# Substitutions in a minibinder against endoribonuclease YbeY

Target, endoribonuclease YbeY: MKIILDNRQDDRDISEDLLKKIEKVIVACLEHEGYSDDYEVSLSFVTNDEIKGLNRDYRNIDKVTDVLSFPMLSDEDFDIEYEEYSLGDIVISIDKAEQQAIEYNHSFEREICFLVCHSMFHLLGYDHIQEDEAKAMHVKEKYVLDSLGITRGQKYEQERI

Starting minibinder, 72 residues: NRRTLGRILREAERQVEERGISPENISVLELHLRFEELQMLAAEGLSPEEFERELRAAARELARKAEEAARQ

The site on YbeY combined strand residues (Ile4, Phe70, Asp89 and Val91), a helix carrying Leu54 and Tyr58, and loops carrying Arg8 and Met72. The binder met it mainly through helix 2, with additional contacts from helix 1 and the loop between them. All structures and binding changes described here were computed, and none was measured.

## The middle of helix 2

The first trial made L33K+R34V, and the binder's predicted hold on the target became far looser. In the starting design, Leu33 lay against target Tyr58 and Phe70, while Arg34 hydrogen-bonded to Tyr58. The variant could not be placed reliably on YbeY. A charged lysine probably suited those aromatic rings poorly, although the two substitutions were not separated.

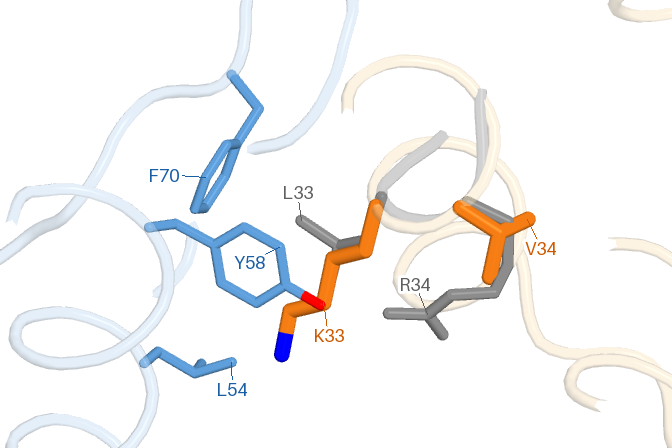
L33K+R34V laid onto the earlier pose near target Leu54, Tyr58 and Phe70, with old side chains in gray, new ones in orange and target residues in blue. The close-ups each come from a single predicted structure, whose polar contacts are dashed; some don't hold up in repeat predictions, and the text doesn't count them.

Against the starting design, the L33I variant lost heavily on predicted affinity. No dependable pose remained to show what became of the packing on target Tyr58 and Phe70. Isoleucine matches leucine in size and is also hydrophobic, but it branches closer to the backbone, which suggested that shape mattered here.

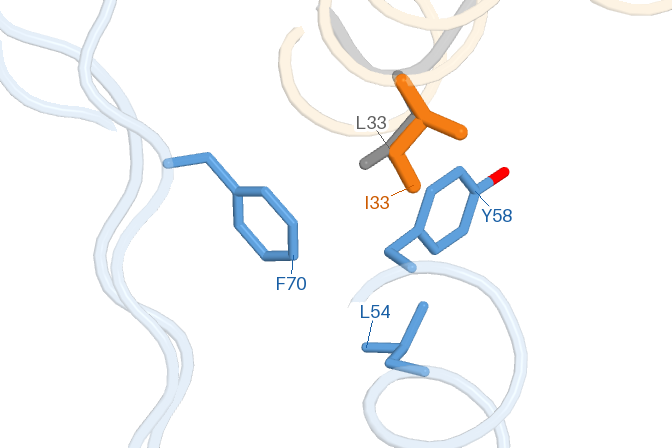
L33I overlaid on the earlier pose, beside target Leu54, Tyr58 and Phe70.

Following L29S, the target was expected to be bound far worse than by the starting design. Binder Leu29 had rested on target Phe70, Asp89 and Val91, whereas the serine variant had no clear placement. A short, polar side chain presumably left this largely hydrophobic strand surface uncovered.

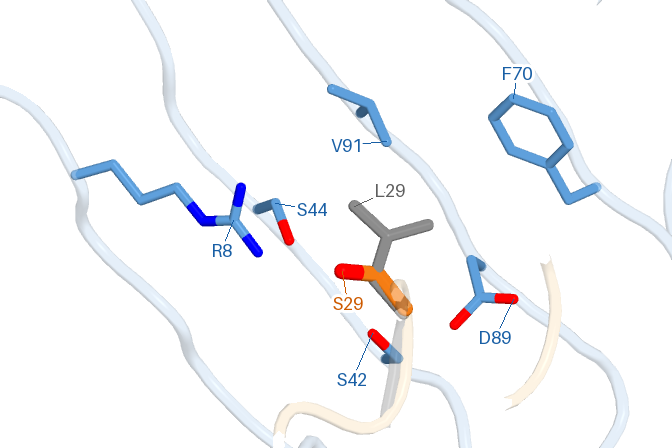
L29S superimposed on the earlier pose, with target residues including Phe70, Asp89 and Val91.

With L9F+L29P, the modelled complex was far less stable. Binder Leu9, in helix 1, had made no lasting target contact, while Leu29 had sat on the target's strands. The variant's position was uncertain. Proline lacks leucine's reach and can distort a helix, but an effect of Phe9 on the binder's fold could not be excluded.

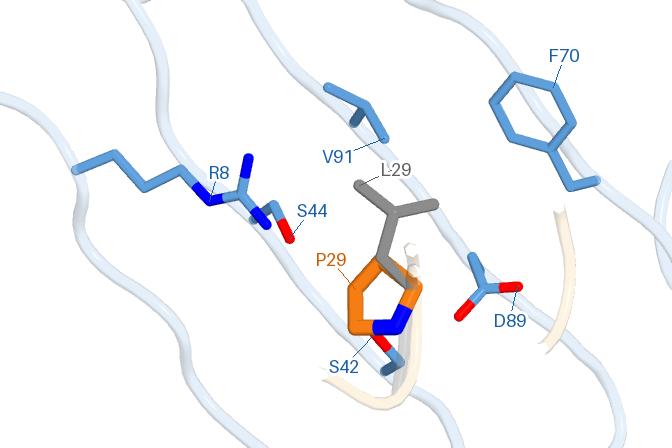
L29P laid onto the earlier pose, near target Arg8, Phe70, Asp89 and Val91.

When the binder underwent L33V+E37V, its complex was predicted to form much less readily. Both original residues had packed against target Tyr58, and Glu37 had also hydrogen-bonded to it. No trustworthy pose emerged. Valine branches near the backbone, as isoleucine does, and is a poor helix former, so both fit and helix stability may have suffered. The starting design remained the best so far.

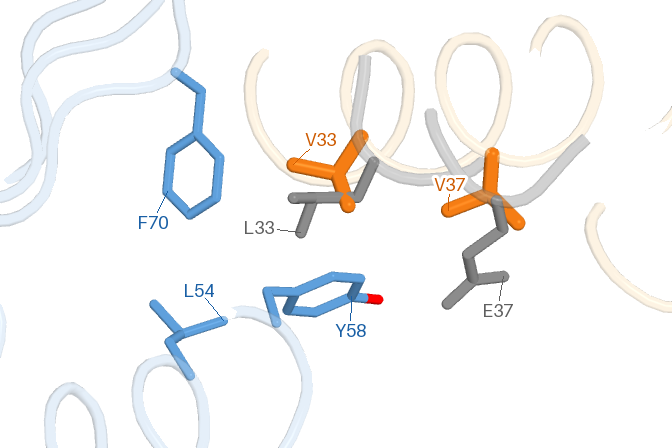
L33V+E37V overlaid on the earlier pose, with target Leu54, Tyr58 and Phe70.

## Helix 2 along target Phe70, Met72 and Asp89

The next substitution was E36Y, and the computed hold on the target was tighter. Binder Glu36 had formed a salt bridge with target Arg59. Tyr36 instead lay against target Phe70 and Met72 and hydrogen-bonded to the backbone of Pro71. Elsewhere, binder Met40 gained contact with target Tyr58, and binder Leu29 lost contact with Phe70. A ring that covered hydrophobic surface and carried a hydrogen-bonding hydroxyl was apparently worth more than the charge pair. E36Y was carried forward.

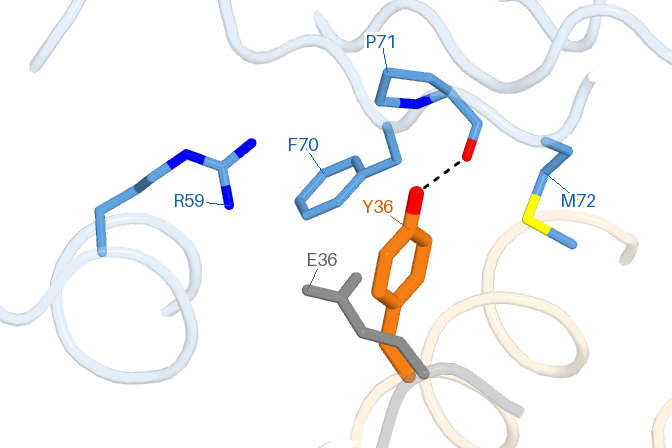
E36Y with target Arg59, Phe70, Pro71 and Met72.

Compared with this new best design, the L33R variant fell far behind on predicted affinity. Leucine's packing against target Tyr58 and Phe70 gave way to an unresolved binding arrangement. Arginine can stack on aromatic rings, but its length and charge seemed a poor match for this spot.

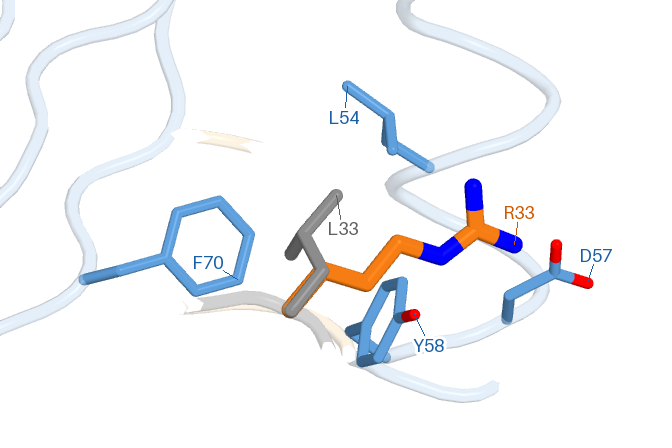
L33R superimposed on the earlier pose, near target Leu54, Asp57, Tyr58 and Phe70.

After L29Y+H32Y, YbeY was predicted to be bound much worse than by the best design so far. Binder Leu29 had contacted target Asp89 and Val91, and His32 had packed against Met72 and Asp89 while hydrogen-bonding to the aspartate. The variant could not be positioned with confidence. The larger rings may have crowded the strand surface, though the share of each was unknown.

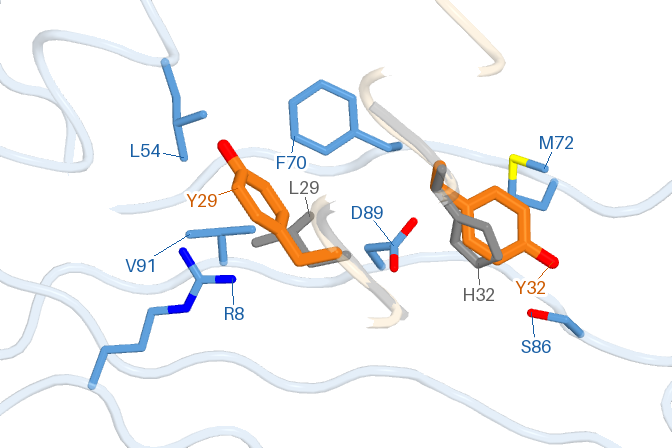
L29Y+H32Y laid onto the earlier pose, with target residues including Phe70, Met72, Asp89 and Val91.

Following H32V+Y36L, the computed complex was much less stable. Binder His32 had hydrogen-bonded to target Asp89, and Tyr36 to the backbone of Pro71, with both touching Met72. The new contacts could not be established. Neither aliphatic side chain could supply those hydrogen bonds, which offered a plausible reason for the loss.

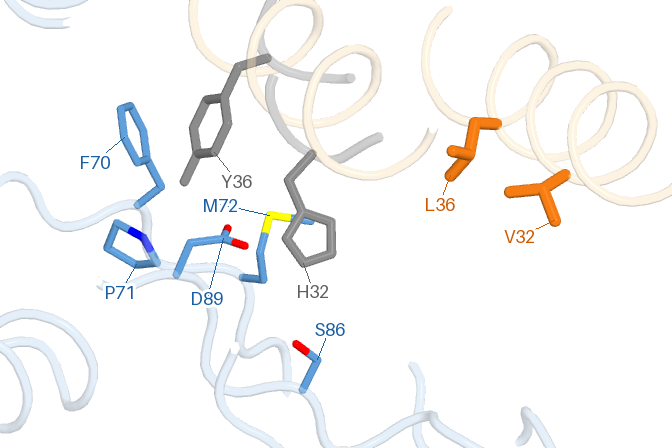
H32V+Y36L overlaid on the earlier pose, near target Phe70, Pro71, Met72 and Asp89.

## Around target Tyr58 and Met72

With R34A+A69K, the complex was expected to form more readily. Binder Arg34 had hydrogen-bonded to target Tyr58, whereas Ala34 made no consistent contact, and binder Glu37 also lost its hydrogen bond and packing with that tyrosine. Position 69, in helix 3, had no regular target contact before or after. The contacts did not explain the gain, although alanine's preference for helices may have contributed. Both substitutions were kept.

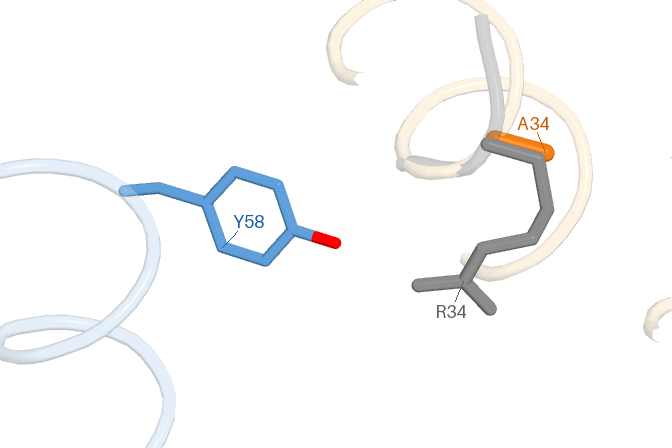
R34A beside target Tyr58.

The following trial made H32R+L33A, and the predicted hold was far looser. It replaced both the histidine bonded to target Asp89 and the leucine lying on Tyr58 and Phe70, and it yielded no reliable pose. Arginine could in principle pair with aspartate, but it may have fitted badly, or alanine may have left too much aromatic surface bare.

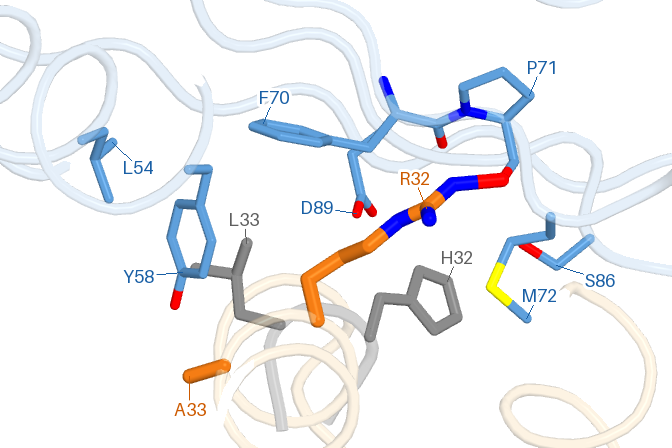
H32R+L33A with target residues including Tyr58, Phe70, Met72 and Asp89.

Against the best design so far, the L5Y variant lost on modelled affinity. Both leucine and tyrosine at this helix 1 position rested against target Met72, so the contacts gave no clear cause. The bulkier, more polar ring may have fitted less comfortably beside the methionine.

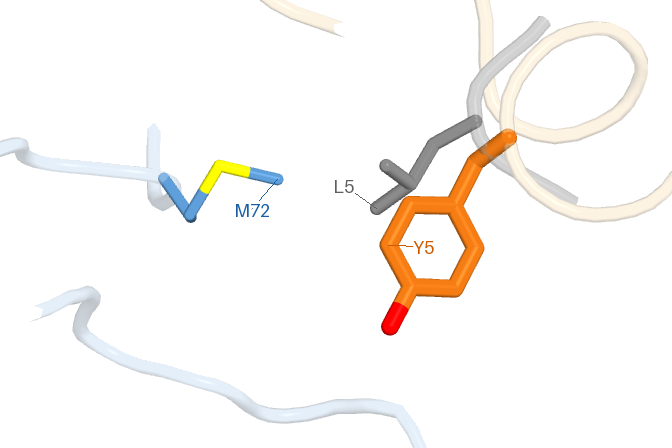
L5Y beside target Met72.

Following E37R, the target was predicted to be bound better than by the best design so far. Binder residue 37 only grazed target Tyr58 in either form, but the backbone of binder Leu33 gained a hydrogen bond to that tyrosine. The benefit may therefore have been indirect, through a small shift in the helix or the reversed charge. E37R was carried forward.

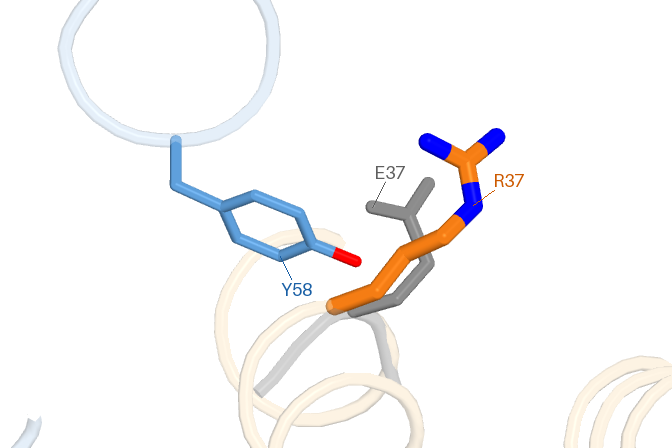
E37R beside target Tyr58.

## The target's strands and neighbouring loops

With R3L+L29F, the modelled complex was less stable. Binder Arg3 had only brushed target Asp79, and Leu3 made no persistent contact. Phe29 kept leucine's contacts with target Asp89 and Val91 and also reached Arg8, Ser44, Leu54 and Phe70, while binder Leu33 gained contact with Leu54. Binder Glu30 no longer sat close to the like-charged target Glu50, but binder Ser27 lost its hydrogen bond to target Arg8. The larger ring may have disturbed this polar edge despite its wider packing, although a cost from R3L remained possible.

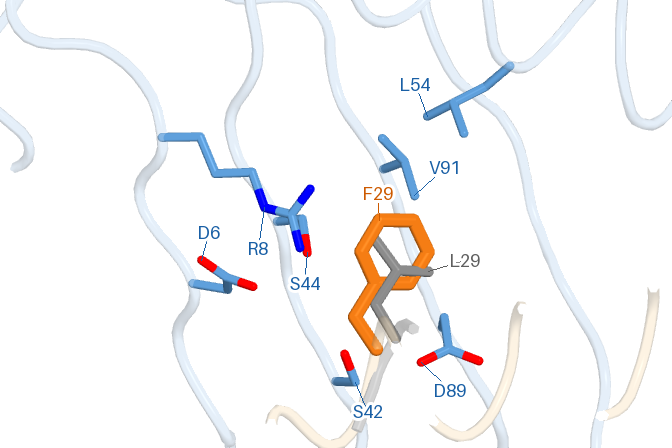
L29F with target residues including Arg8, Ser44, Leu54, Asp89 and Val91.

When the binder took H32Y alone, its complex was predicted to form far less readily. Histidine had fitted against target Met72 and hydrogen-bonded to Asp89, while the tyrosine variant had no well-defined placement. Tyrosine is also aromatic and can donate a hydrogen bond, so the position probably depended on histidine's smaller size and donor geometry.

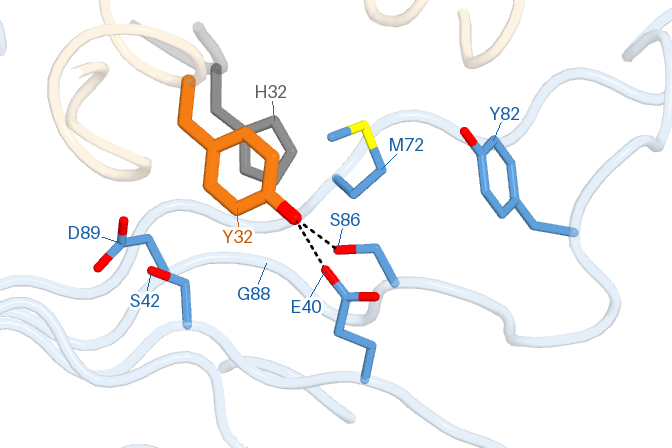
H32Y superimposed on the earlier pose, with target residues including Ser42, Met72, Ser86 and Asp89.

After R2S+S27T, the computed hold was neither appreciably tighter nor looser. Binder Arg2 had hydrogen-bonded to the backbone of target Met72, and Ser2 touched Ile80 instead. Thr27 preserved serine's hydrogen bond to target Arg8, consistent with their shared hydroxyl, and binder Tyr36 gained packing against Pro71. These changes may have been minor or may have cancelled out. The pair was not kept.

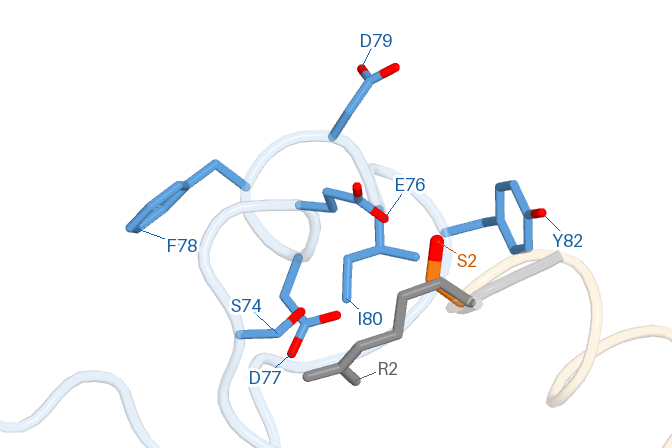
R2S with target residues including Ser74, Asp77, Asp79 and Ile80.

Against the best design so far, the F35W variant roughly tied on predicted affinity. Either ring lay against target Met72, and the larger tryptophan found no additional partner, which probably explained the tie. The binder retained Phe35.

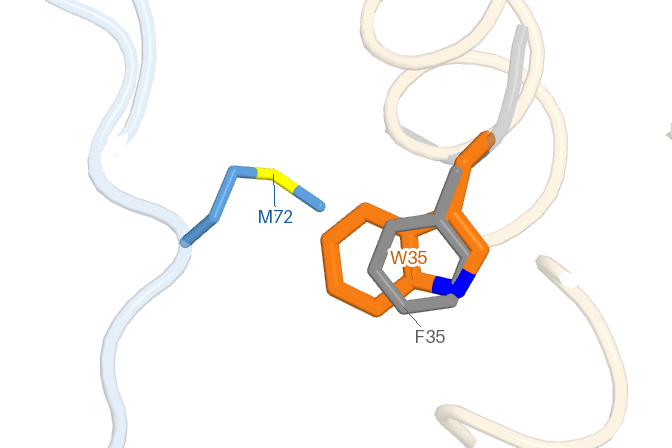
F35W beside target Met72.

## The whole interface

The best design overall carried R34A+E36Y+E37R+A69K. It was predicted to bind far better than the start, and its interface was modelled with confidence.

Final sequence: NRRTLGRILREAERQVEERGISPENISVLELHLAFYRLQMLAAEGLSPEEFERELRAAARELARKAEEKARQ

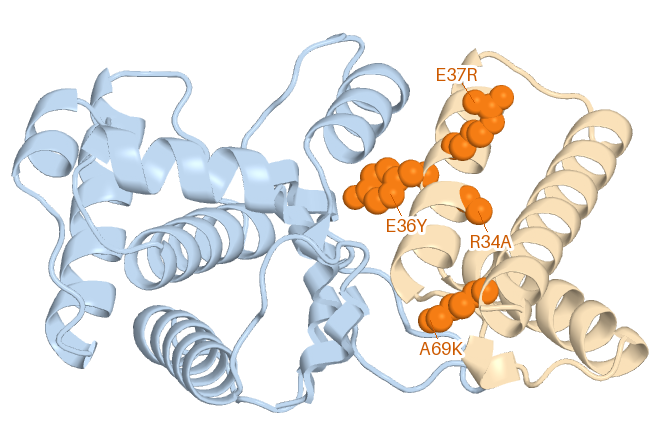
The final complex, with the target in pale blue, the binder in pale orange and the side chains that differ from the start as orange spheres.

The predictions favored an interface carried by binder positions 29, 32, 33 and 36 on helix 2. They preferred leucine at 29 over target Asp89 and Val91, histidine at 32 to hydrogen-bond with Asp89, and leucine at 33 against Tyr58 and Phe70. At 36 they favored a tyrosine that covered target Phe70 and Met72 and bonded to the Pro71 backbone.

Around this core, leucine was preferred to tyrosine at binder position 5, either phenylalanine or tryptophan served at 35, and a small hydroxyl residue at 27 maintained the link to target Arg8. Arginine was favored over glutamate at 37, while Ala34 and Lys69 were supported only as a pair.

The predictions argued most directly against serine at 29, tyrosine at 32, and isoleucine or arginine at 33. Every paired substitution that altered one of these positions also lost predicted affinity, even when it broadened the packing.